The starting design was a 69-residue helical minibinder directed against recombinase RecA from Paracoccus, whose sequence here may represent a single domain.

Target sequence: MKIFVNSGSTATITATRDIVSGELVAEGALVGFAQADAAEGDLVAIVTEGVFQVDVLTATDVELGDVIYLDAGSLTTDATDTVRAGVAYSAGTSDGVTATVNVKINT

Starting design: SSAKDRRIVLAIAKQVERGNLRAAYGFALALSPEFRERFLDPFLDAAQRGDEEAFGRVLEELARAVRSQ

Folding the sequences together gives this model.
């Protein structure tokens, strides 16, 4: 197929700040988990597909299908000044601070 | 706000307890500017080295600063 490029499971971006491996980062509307440490200006691969078990900053419980947002380097249910990261792929009970949630990214 | 910063401190502490310093650093990035200015570089350095003790000491200083507001 002449229009196929790849599966879209990873992307290479230029780090706009120092990044630690395992951090969720945004490139415009695209989010991805950094596969390595990178200094500002370096190329870094990010994982852009999948469901990931993460702690989400939320005072309230999370339900399957709730939208999850990226606030700089952390996930939250508060959309204020954030980038959409994906959706909750599982419910999660909040302890008033965070809930552990399976998040499907870029959806 | 100081309430959001207090919640972030607790979220960081949970990640440190799980040994996940990189996720802990991720929460620190959402702190208010005055705390980021003081604490992000020490957190980043500790996370990159995997130094839980150093990370924990920075967290104690942050927690103290946030409580004093």
């Amino acid at each position: 197929m002449k229009i196929f490029v790849n599966s879209g499971s990873t992307a290479t971006i230029t780090a706009t700040r120092d990044i630690v491996s395992g951090e969720l980062v945004a490139e415009g509307a695209l989010v991805g988990f950094a596969q390595a440490d990178a200094a500002e200006g370096d190329l870094v691969a990010i994982v852009t597909e999948g469901v990931f078990q993460v702690d989400v900053l939320t005072a309230t419980d999370v339900e399957l299908g709730d939208v999850i947002y990226l606030d700089a380097g952390s996930l939250t249910t508060d959309a204020t000044d954030t980038v959409r990261a994906g959706v909750a792929y599982s419910a999660g009970t909040s302890d008033g601070v965070t809930a552990t949630v399976n998040v499907k990214i870029n959806t | 706000s100081s309430a959001k910063d207090r919640r972030i401190v607790l979220a960081i502490a949970k990640q440190v307890e799980r040994g996940n310093l990189r996720a802990a650093y991720g929460f620190a990035l959402a702190l208010s500017p005055e705390f980021r200015e003081r604490f992000l570089d020490p957190f980043l350095d500790a996370a990159q080295r995997g130094d839980e003790e150093a990370f924990g000491r920075v967290l104690e200083e942050l927690a103290r600063a946030v409580r004093s507001q």

All structures and binding outcomes described here were computed, not measured.

Binder helix 1 formed salt bridges from Lys4, Lys14 and Arg18 to target Asp71, Asp95 and Asp55, respectively, and its Gln15 also hydrogen-bonded to Asp55. In helix 2, Phe27 lay against target Asp55, Leu57 and Ser74, Gly26 made a backbone hydrogen bond with Ser74, and Arg22 and Tyr25 rested on target Val20. Helix 3 reached target Asp18 through Leu44.

## Trial 1

Q15R/R18N/F27Y was strongly disfavored by the calculation. Arg15 formed a salt bridge with target Asp55, but the shorter, neutral Asn18 gave one up. Tyr27 hydrogen-bonded to the Asp55 backbone while losing target Leu57, and binder Gly26 lost its bond to Ser74. These effects could not be separated.

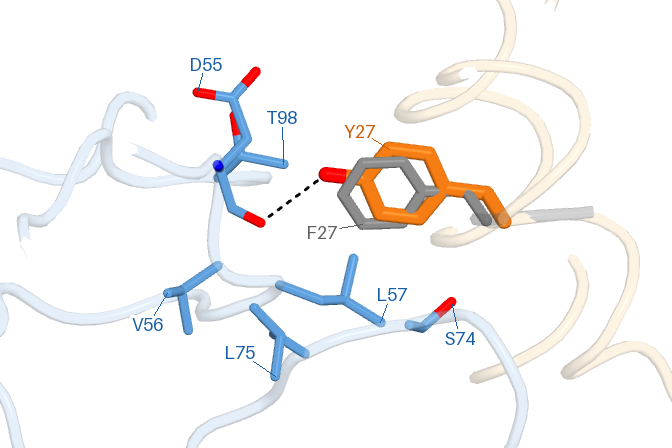
F27Y near target Asp55, Leu57 and Ser74, with the old side chain gray, the new one orange and target residues blue. In every panel, a dashed line is a polar contact in that particular model; the description keeps to bonds found in a majority of the models.

## Trial 2

With A11Q/K14M/L44H, the modelled interface deteriorated sharply. The binder adopted a different pose, in which neither Gln11 nor Met14 held a steady contact. His44 left target Asp18 to hydrogen-bond with Asp95 and touch Val97, a region previously engaged by helix 1.

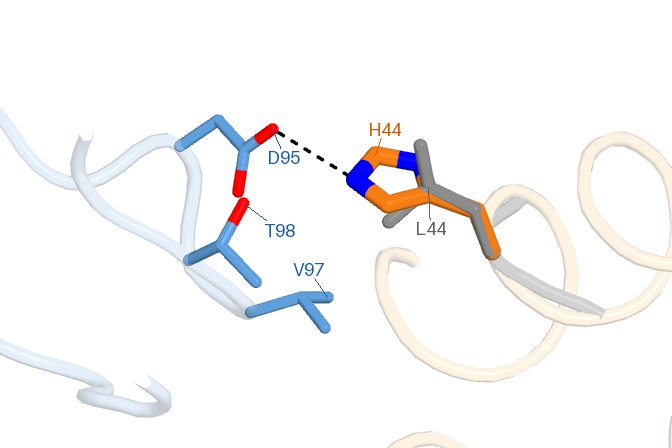
L44H near target Asp95, Val97 and Thr98, with the old binder laid onto the new pose.

## Trial 3

Q15L/G26A/F27L underperformed the starting design in silico. Leu15, lacking a polar side chain, lost the hydrogen bond to target Asp55. Ala26 touched target Gly73 but no longer bonded to Ser74, and Leu27 retained Leu57 and Ser74 without reaching Asp55. Weaker engagement of Asp55 may have contributed.

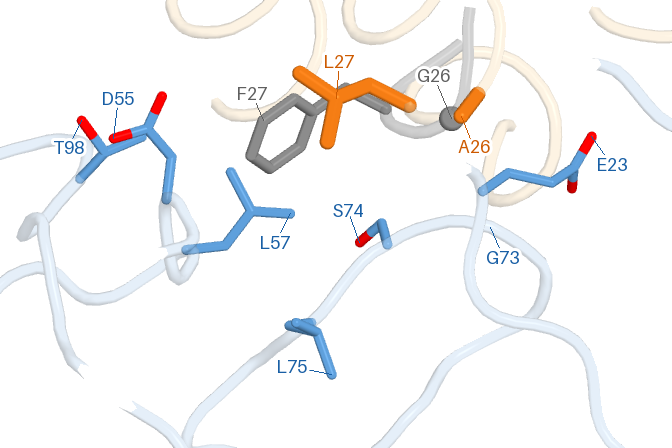
F27L and G26A near target Asp55, Leu57, Gly73 and Ser74.

## Trial 4

L44F was predicted to be beneficial and became the best design so far. Where leucine had met only target Asp18, phenylalanine also covered Ile19 and Val20. The broader ring probably buried more of this partly hydrophobic loop.

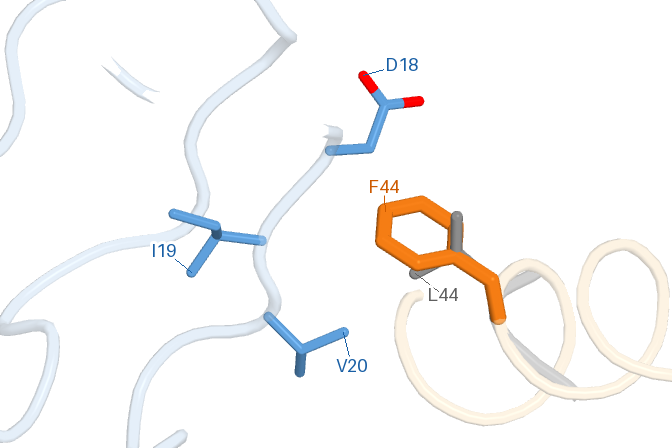
L44F beside target Asp18, Ile19 and Val20.

## Trial 5

The predicted effect of Q15L/F27I/F44Y was strongly negative relative to the L44F design. Leu15 touched target Asp55 without hydrogen bonding, Ile27 kept only Ser74, and Tyr44 lost Ile19. Binder Arg22 also lost a hydrogen bond to the backbone of target Ser21. All three helices thus gave up interactions.

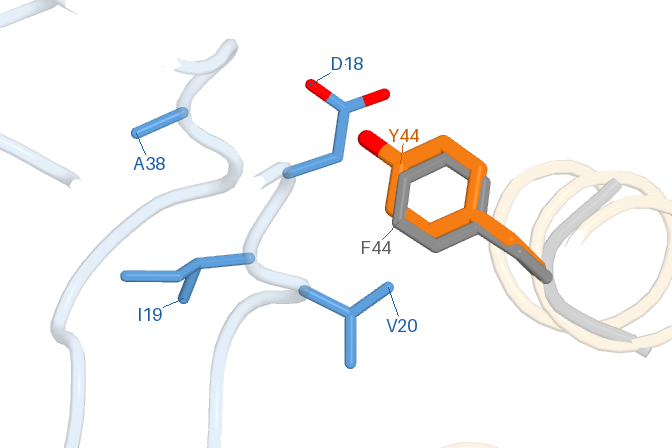
F44Y beside target Asp18, Ile19 and Val20.

## Trial 6

I8V was disfavored by the calculation. Both isoleucine and the smaller valine only grazed target Leu57 from helix 1, so the contacts did not explain the result.

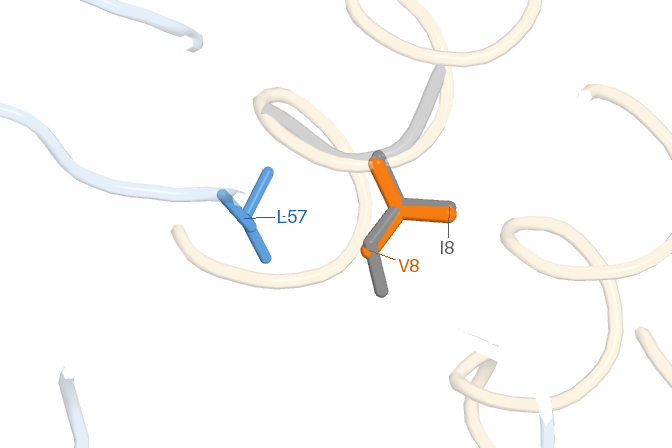
I8V near target Leu57.

## Trial 7

L29V was predicted to be neutral and was not retained. Valine preserved the helix 2 contacts with target Arg17 and Gly73 and added Ala72. Binder Tyr25 gained a hydrogen bond to the backbone of target Asp18, while Arg22 lost its bond to Ser21. The site appeared to accept either aliphatic side chain.

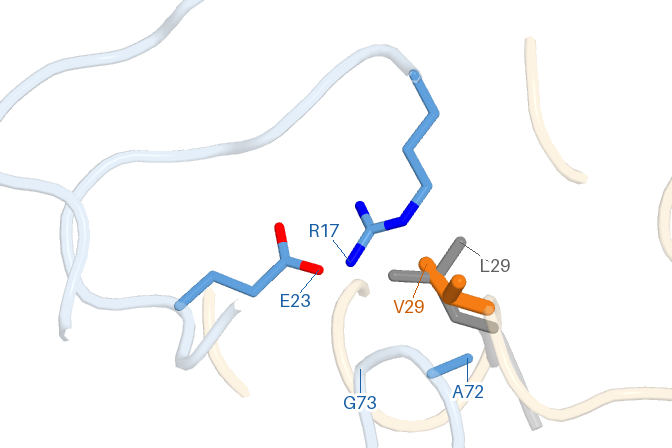
L29V among target Arg17, Ala72 and Gly73.

## Trial 8

F44W left the modelled interface about as favorable as before, and Phe44 was kept. Tryptophan covered the same target residues, Asp18, Ile19 and Val20, suggesting that phenylalanine already spanned the useful surface.

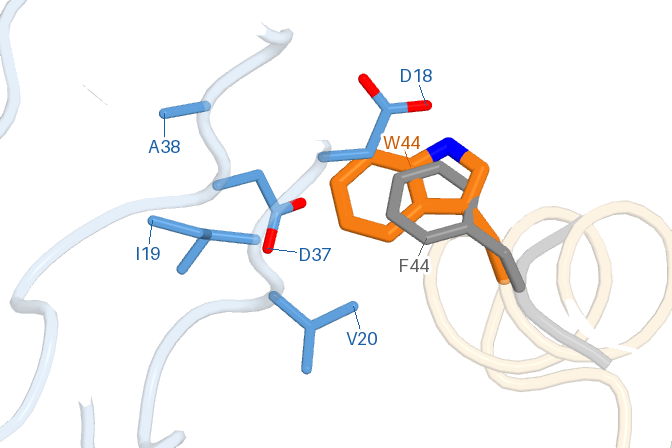
F44W beside target Asp18, Ile19 and Val20.

## Trial 9

F27L alone underperformed the best design so far by a wide margin in silico. Leucine retained target Ser74 but lost Asp55 and Leu57. The flat phenyl ring was probably needed to reach across these separate segments of the target.

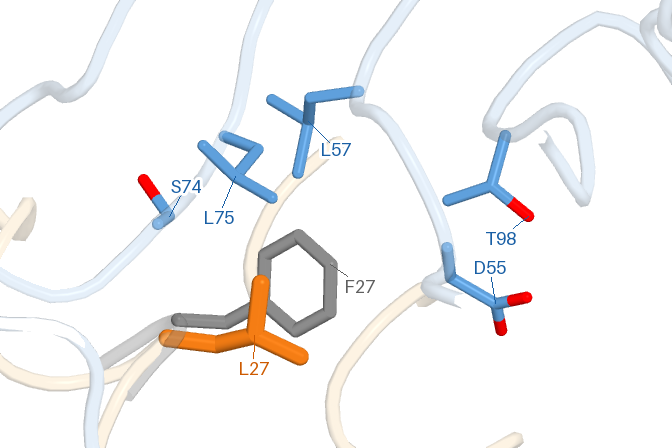
F27L near target Asp55, Leu57 and Ser74.

## Trial 10

K14M was predicted to be highly deleterious. Lysine had formed a salt bridge with target Asp95 and a hydrogen bond with Thr98, whereas methionine merely brushed these residues and Val97. Because the side chains are similar in length, the loss pointed to the charged amino group.

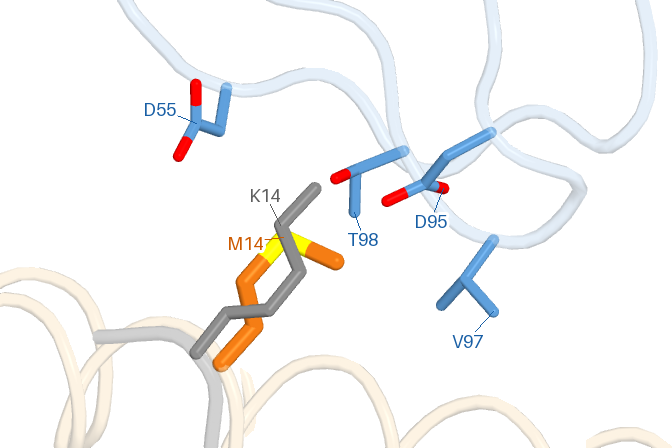
K14M near target Asp95, Val97 and Thr98.

## Trial 11

The calculation strongly disfavored A11S. Like alanine, serine made only marginal contact with target Leu57, Val97 and Thr98, but binder Phe27 lost its packing against Leu57. A hydroxyl may have been poorly accommodated in this largely nonpolar space on helix 1.

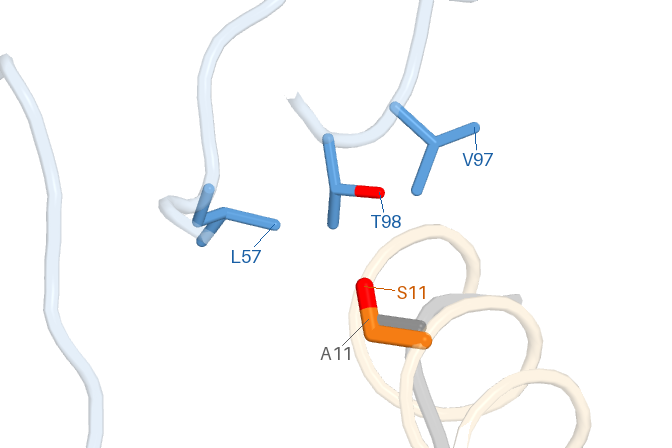
A11S near target Leu57, Val97 and Thr98.

## Trial 12

R22K/L29Y/A30N had a large negative predicted effect. No reliable binding pose emerged, so new contacts could not be assigned. Previously, Arg22 had engaged target Val20, Ser21 and Asp37, Leu29 had met Arg17 and Gly73, and Ala30 had rested on Asp71. The bulkier residues at 29 and 30 may have crowded the target.

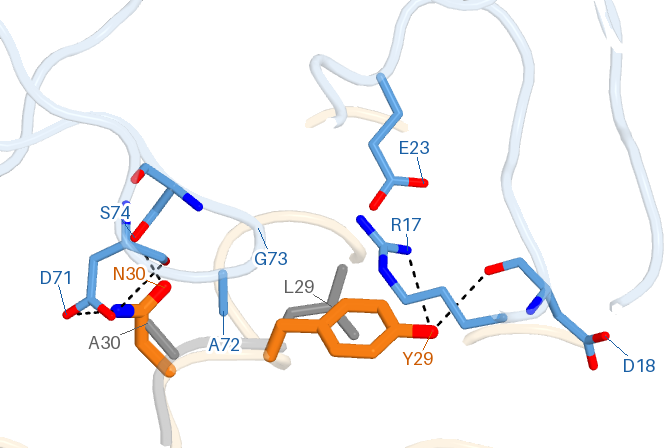
L29Y and A30N near target Arg17, Asp71 and Gly73.

## Trial 13

The modelled interface deteriorated greatly with R7V/G26T/F27S. Val7 lost the contact that arginine had made with target Leu57. Thr26 packed against Glu23 and Gly73 and hydrogen-bonded to the Gly73 backbone, while Ser27 replaced the ring's packing with a backbone hydrogen bond to Ser74. Binder Arg22, Tyr25 and Phe44 also lost contacts. The new polar bonds apparently did not make up for the lost packing.

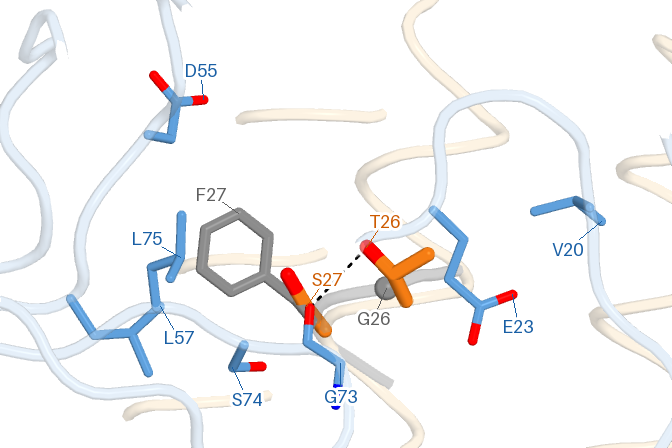
F27S and G26T near target Glu23, Leu57, Gly73 and Ser74.

## Trial 14

A11Y was predicted to be severely deleterious. The model could not place the binder with confidence. Alanine had sat close to target Leu57, Val97 and Thr98, probably leaving too little room for an aromatic ring.

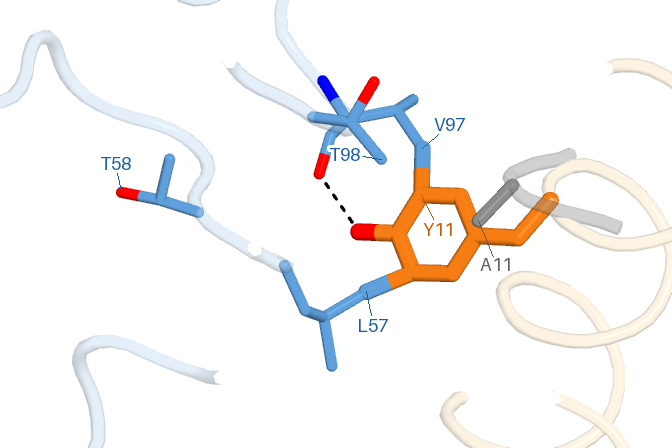
A11Y near target Leu57, Val97 and Thr98.

## Trial 15

R18K/N20M/A23Q outperformed the L44F design in silico and became the best design so far. Lys18 preserved the salt bridge with target Asp55. Met20, in a binder loop, had no steady contact, and Gln23 only skimmed target Gly22. Binder Phe27 lost Leu57 and Ala30 lost Asp71, so the contacts offered no clear explanation for the gain.

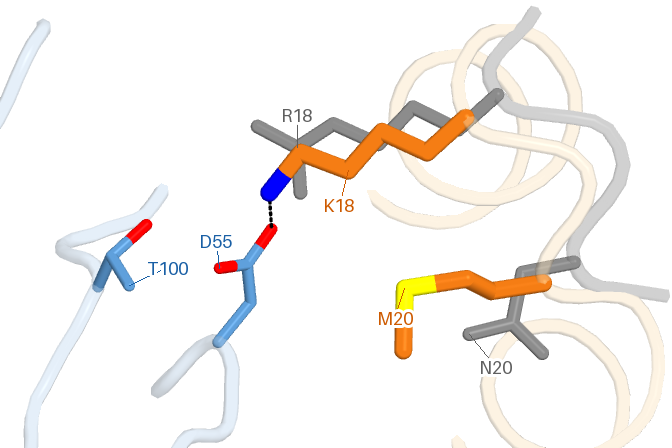
R18K and N20M near target Asp55 and Thr100.

## Trial 16

R6E/L10E/Q15S was favored by the calculation and was carried forward on top of the earlier gains. Position 6 remained without steady contact, Glu10 packed on target Val97 as leucine had, and the shorter Ser15 kept a hydrogen bond to Asp55. Binder Lys14 gained packing against Asp95 and Val97, and Lys18 against Asp55. Lys14 lost its bond to Thr98, however, and Arg22 lost its Ser21 packing and Asp37 salt bridge. Closer seating of the lysines may have helped, but no mutation was tested alone.

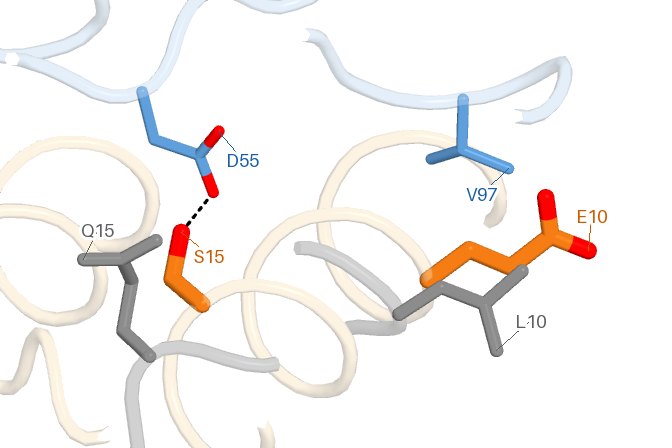
Q15S and L10E near target Asp55 and Val97.

## Trial 17

A11L/Y25W/F27Y was strongly disfavored by the calculation relative to the best design so far. No dependable pose was obtained. Each mutation enlarged a side chain facing the target: Ala11 near Leu57, Tyr25 on Val20 and Glu23, and Phe27, whose contacts now included Asp55, Val56, Leu57, Ser74 and Thr98. Crowding was a plausible cause.

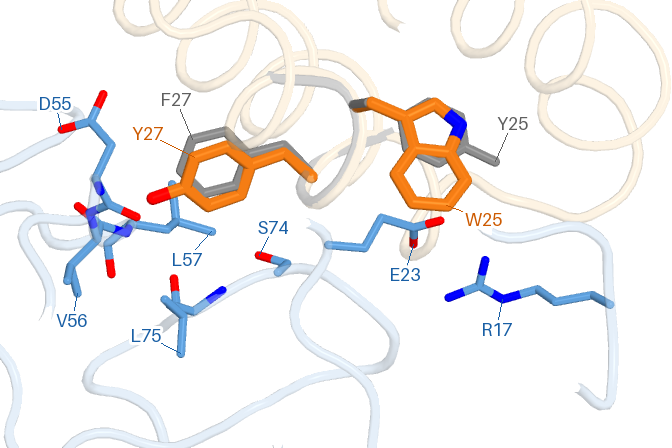
F27Y and Y25W near target Glu23, Asp55, Leu57 and Ser74, with the variant laid onto the earlier design's pose.

## Final design and target preferences

The best design overall came from trial 16 and carried R6E/L10E/Q15S/R18K/N20M/A23Q/L44F. It far outperformed the starting design in silico, and its interface was predicted with confidence.

Final design: SSAKDERIVEAIAKSVEKGMLRQAYGFALALSPEFRERFLDPFFDAAQRGDEEAFGRVLEELARAVRSQ

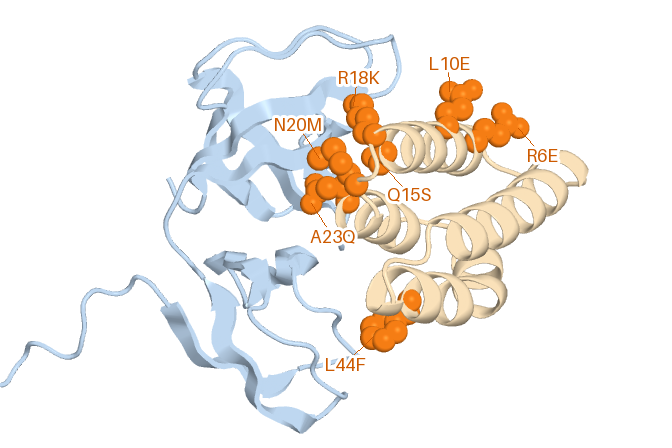
The final complex, with the target pale blue, the binder pale orange and side chains that differ from the start as orange spheres.

In this model, binder Met20 and Gln23 both packed against target Val54 and Asp55, with Gln23 hydrogen-bonding to the Asp55 backbone. Lys18 also hydrogen-bonded to target Thr98 and Thr100, and binder Gln48 to Asp37.

The predictions favored a binder that met the target's aspartates with charged or polar groups: Lys14 for Asp95, and a positive residue at 18 with a hydrogen-bonding residue at 15 for Asp55. Of these, only Lys14 was tested in isolation. They also favored aromatic packing at two sites, with phenylalanine at 27 spanning target Asp55, Leu57 and Ser74, and phenylalanine or tryptophan at 44 covering Asp18, Ile19 and Val20. Alanine was preferred at 11 and isoleucine over valine at 8, while 29 accepted leucine or valine.

The calculations argued against removing the charge at 14, placing anything larger or more polar than alanine at 11, or replacing Phe27. Substitutions of Gly26 and bulkier residues at 25, 29 and 30 were also disfavored, although only in combination with other mutations.